# Designing a minibinder against a Closterium RNase H-like domain protein

The target was a reverse transcriptase RNase H-like domain-containing protein from the unclassified Closterium peracerosum-strigosum-littorale complex.

Target sequence: MEQLKEALTSAPVLILPDPERDYVIEADASDQAVGAVLMQDQGNGLQPIAYLSKKLHGAELNYPIHDKEALAIIIAFKMWSCYLKGRKTTVYTDHCSLKYLKTQPSLSRRQVRWIDFLETHFHYNIVYKPGHKNKTDALSRPAHL

Starting binder sequence: DDALEELEKELKKEAKKLGIDMEFIGMSFVNKNGKDPSNRPVAAQFILRKDGDVVSVALIAPNIKSLRSIVLSPIQNFYDIVKDDDDD

Folding the sequences together gives this model.
């Protein structure tokens, strides 16, 4: 909680979404939490519209890194669906999580549900962005312990 | 403004119907446009908790009416997140 409050109070001011423009999400994961930032480029570079973080618990703590990052993406689309339906969303990740999973010969039931959810409801593209410090780094830490 | 407090109470009540504990860290008008008080943007920070799942959210809406819609969707969808692993 305190770390999230400090990140939100020290972060750049959130901008209002422009409904005529496409969205960008950056997602990241750590061992204990996932985070995402929703952004738009309205002419002056990417600026944040929203942040989220989720504390991992139970089986999620033991997910492989690809599944943890995929979870971050799924949570972002679920939590921000009101922004994202009807527009294209580009997702940047440090790992090719969901893109990689779509090409696998064998998927878990969970992975199939995640892919089906995204493909059924949204227009999106996943872009690998290696070696980048993610703006969500502070948000991927536990929200409050 | 009492309108923000009333909205906070409404959103908490909607979350409680789904067994979700909702905590607001803050909700306030943002003086982004500065010209039209009835269309002032509203920023909100809140936490959703259920059955060990915890999600923290910060977002902005163009006005208080839009904020209601923008927050109700995550409340409803959080229930699906909590149940995701139980169906396997």
């Amino acid at each position: 909680m305190e770390q999230l409050k400090e990140a939100l109070t020290s972060a750049p001011v959130l901008i209002l979404p422009d409904p005529e423009r496409d969205y960008v999400i950056e997602a990241d994961a750590s061992d204990q939490a996932v985070g995402a930032v929703l952004m738009q480029d309205q002419g002056n570079g990417l600026q944040p519209i929203a942040y989220l973080s989720k504390k991992l618990h139970g089986a999620e703590l033991n997910y492989p890194i690809h599944d943890k990052e995929a979870l971050a993406i799924i949570i972002a689309f679920k939590m921000w669906s009101c922004y994202l339906k009807g527009r294209k969303t580009t997702v940047y990740t440090d790992h090719c999580s969901l893109k990689y999973l779509k090409t696998q010969p064998s998927l878990s039931r969970r992975q199939v549900r995640w892919i089906d959810f995204l493909e059924t409801h949204f227009h999106y593209n996943i872009v690998y962005k290696p070696g980048h410090k993610n703006k969500t780094d502070a948000l991927s830490r536990p929200a409050h312990l | 403004d009492d309108a923000l407090e009333e909205l906070e109470k409404e959103l908490k009540k909607e979350a409680k119907k789904l067994g979700i504990d909702m905590e607001f860290i803050g909700m306030s008008f943002v003086n982004k446009n500065g010209k039209d008080p009835s269309n002032r943007p509203v920023a909100a920070q809140f936490i959703l908790r259920k059955d060990g799942d915890v999600v923290s959210v910060a977002l902005i809406a163009p006005n208080i009416k839009s904020l209601r819609s923008i927050v109700l969707s995550p409340i409803q969808n959080f229930y699906d997140i909590v149940k995701d692993d139980d169906d396997d």

All structures and outcomes here were computed, not measured, so they are plausible but untested predictions.

## Step 1: D84M

Asp84, in the binder's second helix, only grazed the target's Arg110, Arg113 and Trp114. Replacing it with methionine left predicted binding about the same. Met84 lay against the target's Leu71 and Trp114, but these hydrophobic contacts brought no net gain, and the starting sequence remained the working design.

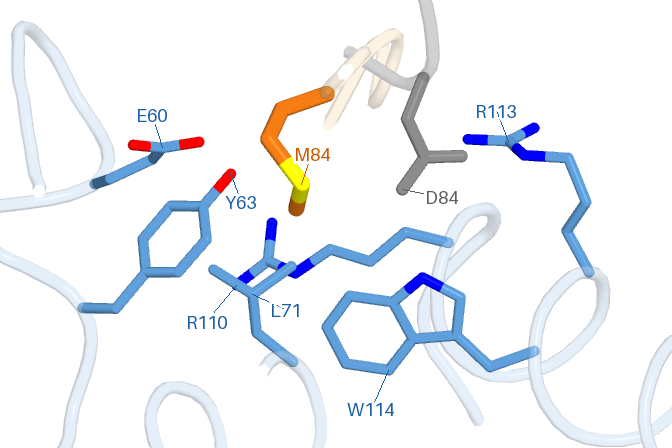
D84M near the target's Leu71, Arg110, Arg113 and Trp114, with the old side chain gray, the new one orange and target residues blue. Only one of the repeated predictions is pictured each time, with dashes for its possible hydrogen bonds; the text goes by what most predictions agree on, which may be fewer bonds.

## Step 2: I81A

In the same helix, Ile81 rested against the target's Ile75, Lys78 and Met79. With alanine there, the modelled interaction hardly changed, and the replacement was not kept. Ala81 retained only a faint contact with Lys78, suggesting that the larger side chain contributed less than its position implied.

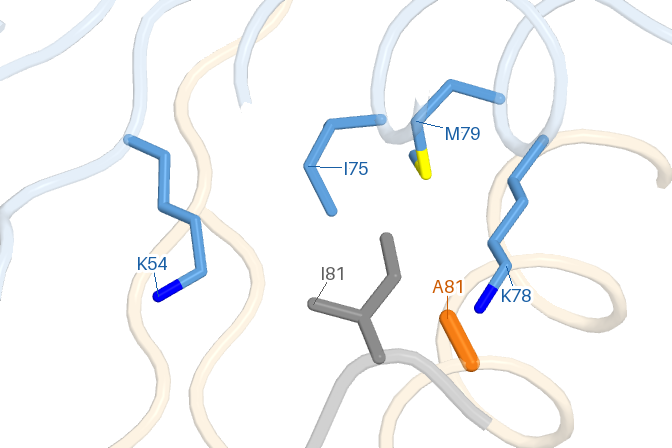
I81A beside the target's Ile75, Lys78 and Met79.

## Step 3: I60L + D84H + D88E

Ile60, on the binder's third strand, touched the target's Leu14 and Leu16 and made a backbone hydrogen bond to Tyr83. Binder Asp84 was marginal, and Asp88 formed a salt bridge with target Arg113.

The predicted effect was neutral, so the working design stood. Leu60 added the target's Ile15 but lost the Tyr83 bond, His84 hydrogen-bonded to target Glu60, and Glu88 paired with target Arg109 instead. Gains and losses may have cancelled.

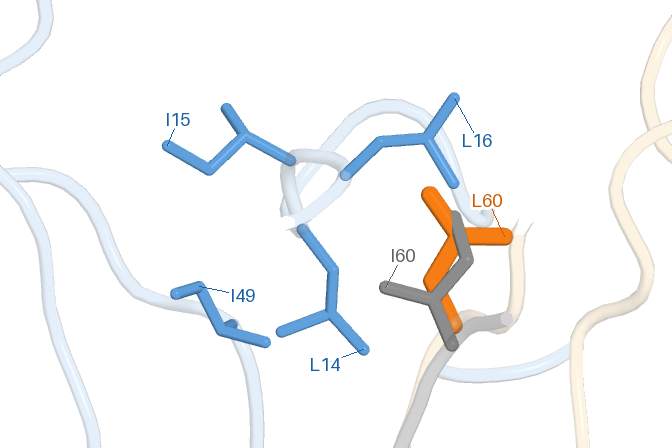
I60L against the target's Leu14, Ile15 and Leu16.

## Step 4: I81E

Glutamate took the place of binder Ile81, the neighbour of the target's Ile75, Lys78 and Met79. Predicted binding stayed level, and isoleucine was retained. Glu81 traded hydrophobic contacts for a salt bridge with Lys78. Together with step 2, this suggested a tolerant position.

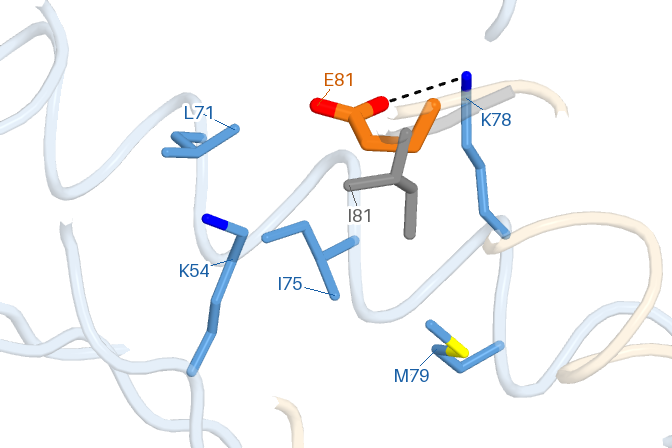
I81E near the target's Ile75, Lys78 and Met79.

## Step 5: I60V + I70V + I81A

Three binder isoleucines were shortened: Ile60 at the target's Leu14, Leu16 and Tyr83, Ile70 in the second helix at Tyr83, and Ile81 at Ile75, Lys78 and Met79.

The modelled interaction got weaker, and the set was dropped. Val60 kept both leucines but lost the Tyr83 hydrogen bond, while Val70 and Ala81 scarcely reached the target. Since I81A alone had been neutral, the cost probably came from the valines or the accumulated loss of hydrophobic surface.

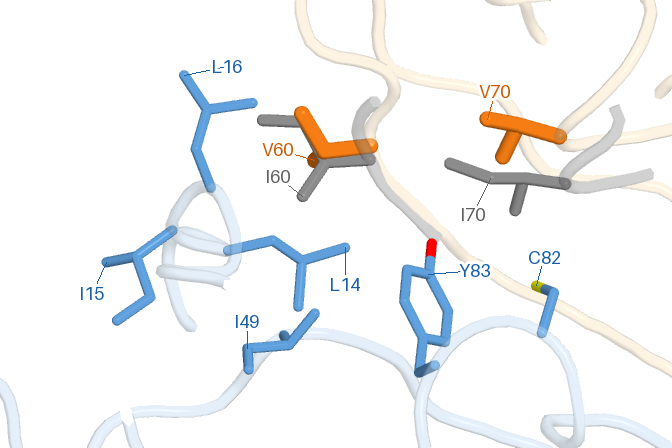
I60V and I70V near the target's Leu14, Leu16, Cys82 and Tyr83.

## Step 6: L59M

Leu59, on the binder's third strand, had only glancing contacts with the target's Leu14, Ile49, Ala50 and Tyr83. The methionine variant was a better predicted binder and became the working design. Met59 settled against Tyr83, and binder Asp53 gained contact with target Lys54. A longer, flexible side chain may have fitted this hydrophobic patch more comfortably than branched leucine.

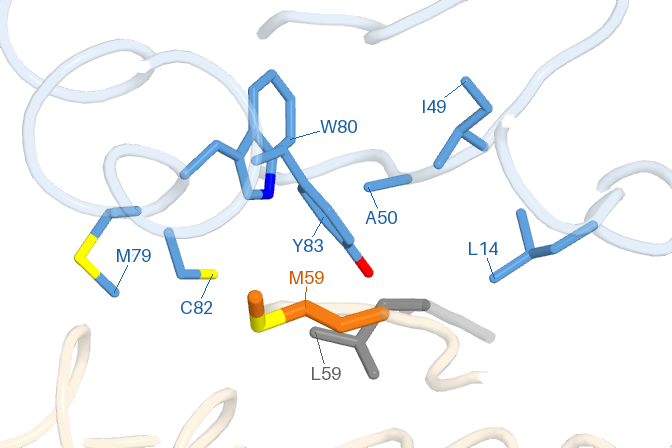
L59M among the target's Leu14, Ile49, Ala50 and Tyr83.

## Step 7: A58P

Binder Ala58 lay against the target's Tyr51 and shared a backbone hydrogen bond with it, helping to join the two strands. With proline, predicted binding was far weaker, and the replacement was discarded.

The binder shifted, placing Pro58 against the target's Pro17, Ile49, Ala50 and Tyr83. The Tyr51 bond disappeared, as did binder Asp53's salt bridge to target Lys54 and hydrogen bond to His57. Proline has no amide hydrogen and constrains the backbone, so it probably disrupted the strand pairing.

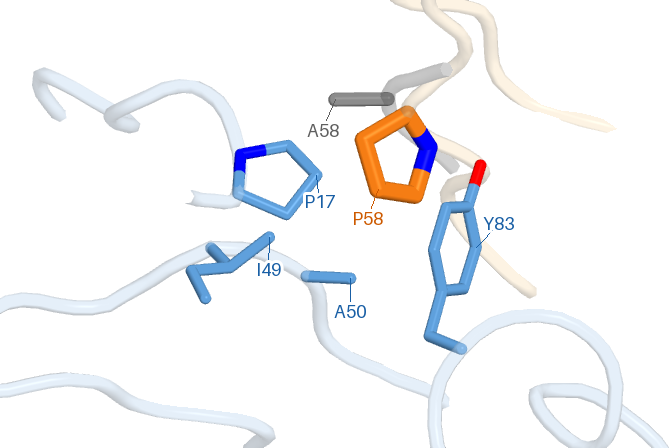
A58P near the target's Pro17, Ile49, Ala50 and Tyr83, with the old binder laid onto the new pose.

## Step 8: L48F + I60A + N77A

Leu48, on the binder's second strand, brushed the target's Met79. Ile60 now touched target residues Leu14 through Leu16 and Ile49, besides bonding to Tyr83. Asn77, in the second helix, hydrogen-bonded to the backbone of target Lys78.

Predicted binding was essentially unchanged, and none of the three was kept. Ala60 reached only Leu14, whereas Phe48 and Ala77 both met Met79, possibly offsetting that loss.

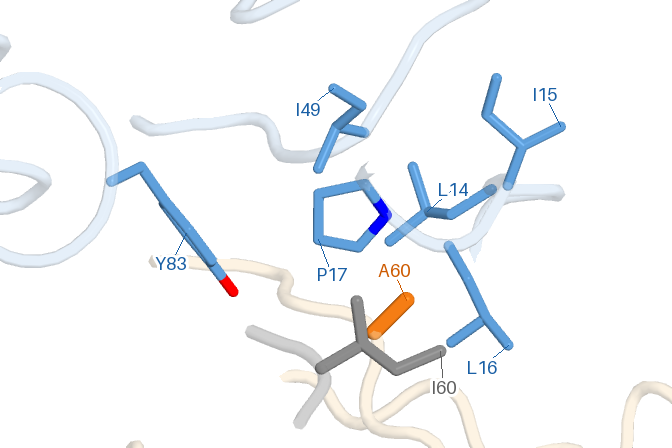
I60A beside the target's Leu14, Ile15, Leu16 and Ile49.

## Step 9: D53H + V55I + N77A

On the binder's third strand, Asp53 formed a salt bridge with the target's Lys54 and a hydrogen bond with His57, but sat near the like charge of Glu60. Binder Val55 touched Lys54, and Asn77 bonded to target Lys78.

The predicted effect was positive, and all three replacements entered the working design. His53 hydrogen-bonded to Lys54 and His57 without a negative charge, Ile55 and Ala77 both reached target Met79, and binder Asp51 gained a backbone hydrogen bond to His57. Reduced repulsion and better coverage of Met79 were both plausible reasons, but no replacement was isolated.

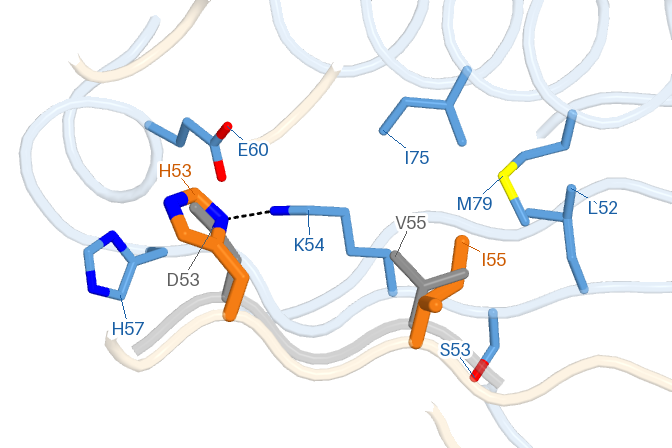
D53H and V55I near the target's Lys54, His57, Glu60 and Met79.

## Step 10: I60F + I70V + S73T

Binder Ile60 lay along the target's Leu14, Ile15 and Leu16 and bonded to Tyr83. In the second helix, Ile70 skimmed Tyr83 and Ser73 touched target Cys82.

This variant was a poorer predicted binder and was set aside. Phe60 kept the loop contacts but not the Tyr83 bond, Val70 met Cys82 and Tyr83, and Thr73 stayed at Cys82. These contacts offered no clear explanation. I70V had also appeared in step 5, making it a suspect, though it was never tried alone.

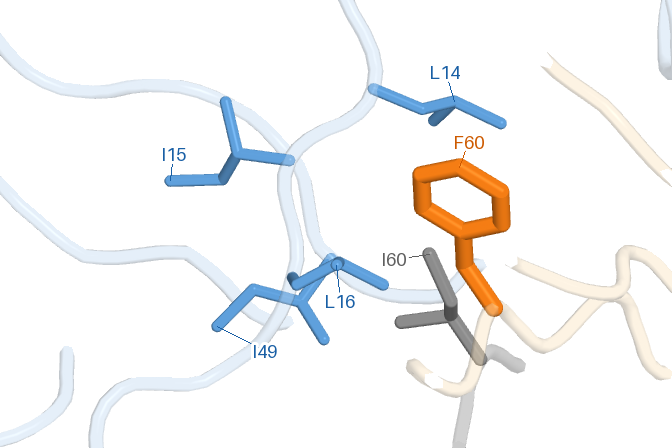
I60F against the target's Leu14, Ile15 and Leu16.

## Step 11: V54E

Val54, on the binder's third strand, shared a backbone hydrogen bond with the target's Lys55. Glutamate made no appreciable difference to predicted binding and was not adopted. Glu54 preserved that bond and added a salt bridge to Lys55. Such pairs often yield little when exposed, because water already stabilizes both charges.

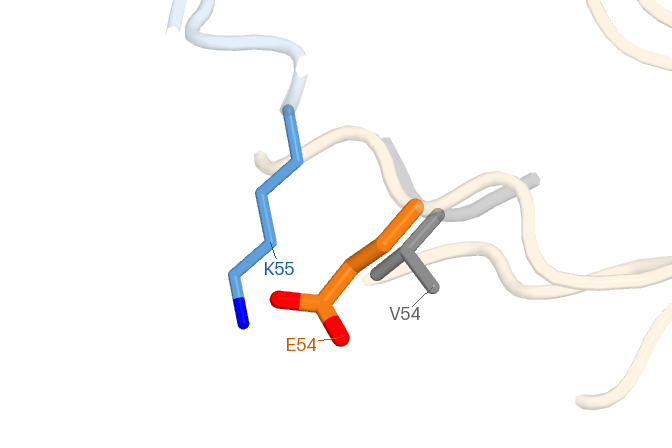
V54E beside the target's Lys55.

## Step 12: N31D

Asn31 sat in a binder loop with no lasting target contact. With aspartate, the modelled interaction held steady, as did the working design. Asp31 also made no lasting contact, so its charge presumably had little to act on.

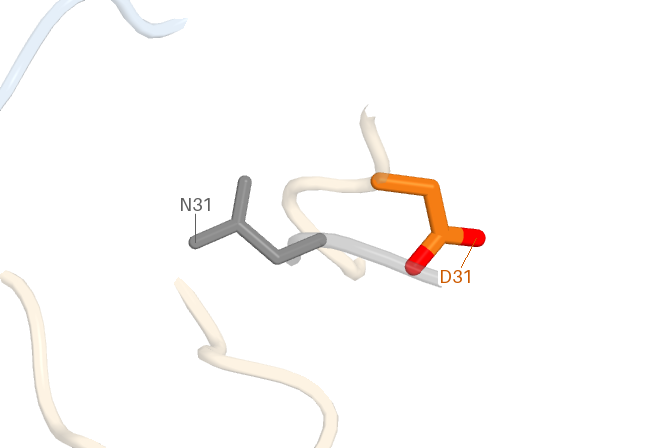
N31D, with no target residue close enough to be drawn.

## Step 13: L48M

Binder Leu48 lay just within reach of the target's Met79. The predicted effect of methionine was negligible, and leucine stayed. Met48 touched Met79 just as lightly, apparently exchanging one peripheral hydrophobic group for another.

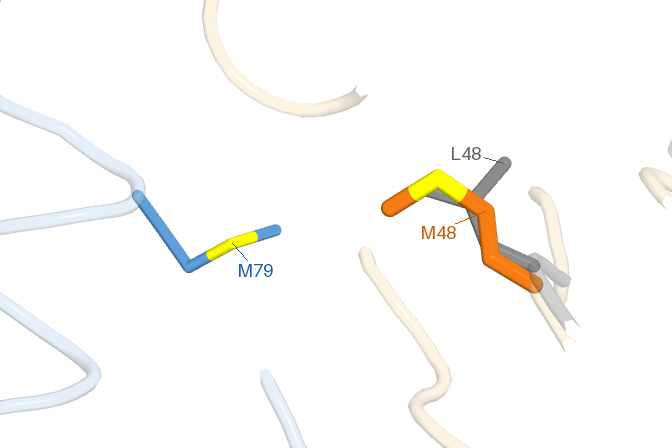
L48M near the target's Met79.

## Step 14: Q45L + M59L + D88F

Gln45, on the binder's second strand, grazed the target's Tyr51. Binder Met59 rested on target Tyr83, and Asp88 paired with Arg113.

Predicted binding remained comparable, and the set was not carried forward. Leu45 reached target Leu8, Phe88 lay against Arg113, and Leu59 lost the Tyr83 contact, as did binder Ile60. The new contacts may have masked the cost of undoing step 6, or methionine may have mattered less by now.

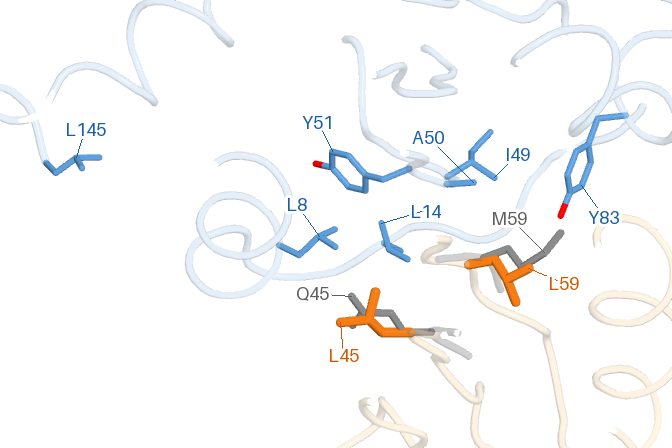
Q45L and M59L near the target's Leu8, Leu14, Tyr51 and Tyr83.

## Step 15: Q45I + D51M + S56M

Binder Gln45 lightly touched the target's Tyr51, while Asp51 in a loop and Ser56 on the third strand bonded through their backbones to target His57 and Ser53, respectively.

The variant was an equivalent predicted binder and was not kept. Ile45 met target Leu8, and both methionines preserved the hydrogen bonds, consistent with those bonds depending little on the side chain.

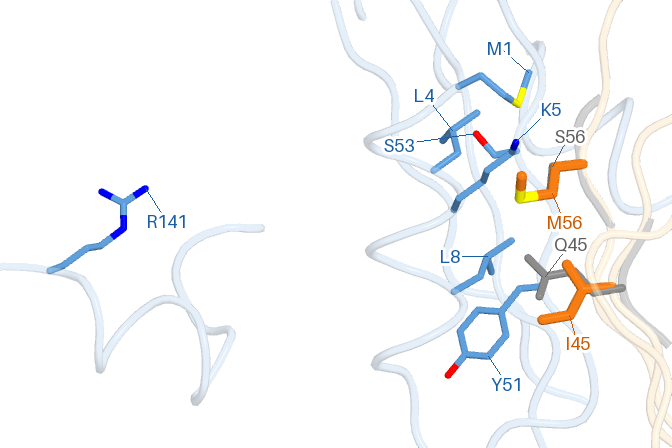
S56M and Q45I near the target's Leu8, Tyr51 and Ser53.

## Step 16: G52H + I55S + D85N

Gly52, in a binder loop, skimmed the target's His57. Binder Ile55 touched target Lys54 and Met79, and Asp85, in the second helix, sat near the like charge of target Glu60.

The net predicted effect was neutral, leaving the working design unchanged. His52 lay against His57, but binder Asp51 and His53 lost their hydrogen bonds to it. Ser55 gave up Met79 and bonded to the backbone of target Ser53, while Asn85 removed the repulsion. These changes may have balanced out.

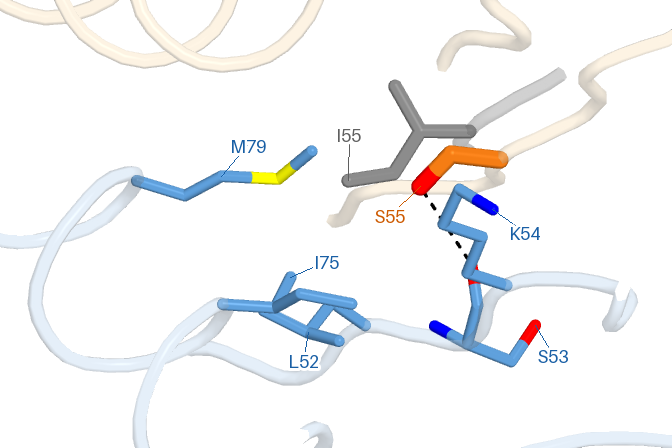
I55S near the target's Ser53, Lys54 and Met79.

## Step 17: P74M

Pro74, in the binder's second helix, rested against the target's Met79. With methionine, the modelled interaction got stronger, and this became the working design.

Met74 still touched Met79. Binder Gln45 gained a hydrogen bond to the backbone of target Leu8, and Ile70 met Tyr83, although Met59 and Ile60 lost their Tyr83 contacts. Removing proline may have relaxed the helix, or methionine may have fitted Met79 better; the contacts alone did not settle it.

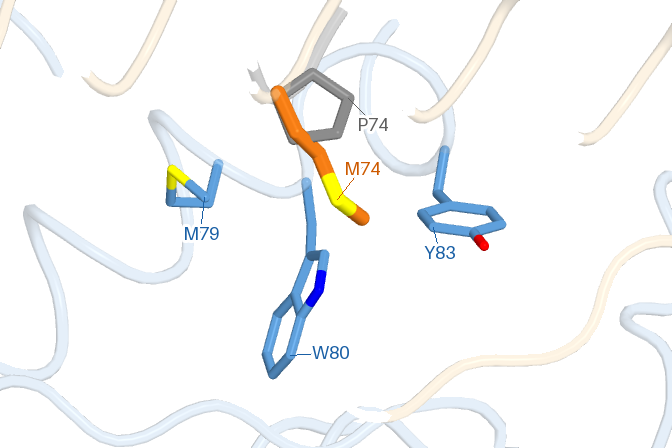
P74M near the target's Met79, Trp80 and Tyr83.

## Step 18: A43I

Ala43, on the binder's second strand, had no consistent target contact. Isoleucine left predicted binding where it was and was not retained. Ile43 only grazed the target's Pro12, probably too little to matter.

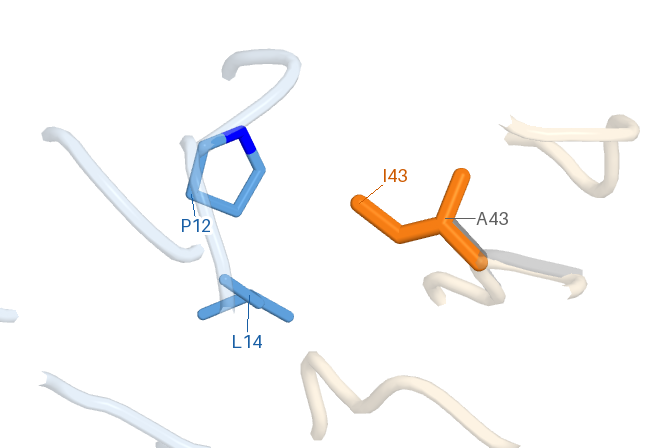
A43I near the target's Pro12 and Leu14.

## The final design

The best design overall came from step 17 and carried D53H + V55I + L59M + P74M + N77A. Its predicted binding was far stronger than at the start, and its interface was modelled with confidence.

Final binder sequence: DDALEELEKELKKEAKKLGIDMEFIGMSFVNKNGKDPSNRPVAAQFILRKDGHVISVAMIAPNIKSLRSIVLSMIQAFYDIVKDDDDD

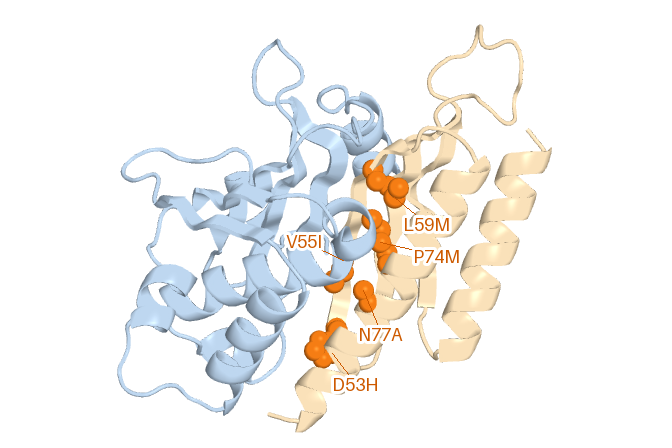
The final complex, with the target pale blue, the binder pale orange and side chains that differ from the start as orange spheres.

## What the predictions favored

Above all, the predictions favored intact strand pairing, with binder positions 54, 56 and 58 bonded through their backbones to the target's Lys55, Ser53 and Tyr51. Positions 54 and 56 tolerated other side chains, but proline at 58 was the clearest thing to avoid.

Beside the strand, they favored hydrophobic side chains around the target's Met79, Cys82 and Tyr83. Methionines at binder positions 59 and 74 each improved predicted binding as single replacements, although Met59's Tyr83 contact did not persist. Binder Ile55 and Ala77 at Met79 were favored as a group with His53, which offered hydrogen bonds to target Lys54 and His57 without an acidic charge near Glu60.

Isoleucine remained the safer choice at binder position 60, against the target's Leu14 and Leu16, and at 70, against Cys82 and Tyr83; both variants that changed the two together had weaker predicted binding. Position 81 was permissive. New salt bridges from positions 54 and 81, and hydrophobic replacements at peripheral positions 43, 48 and 84, brought no predicted benefit.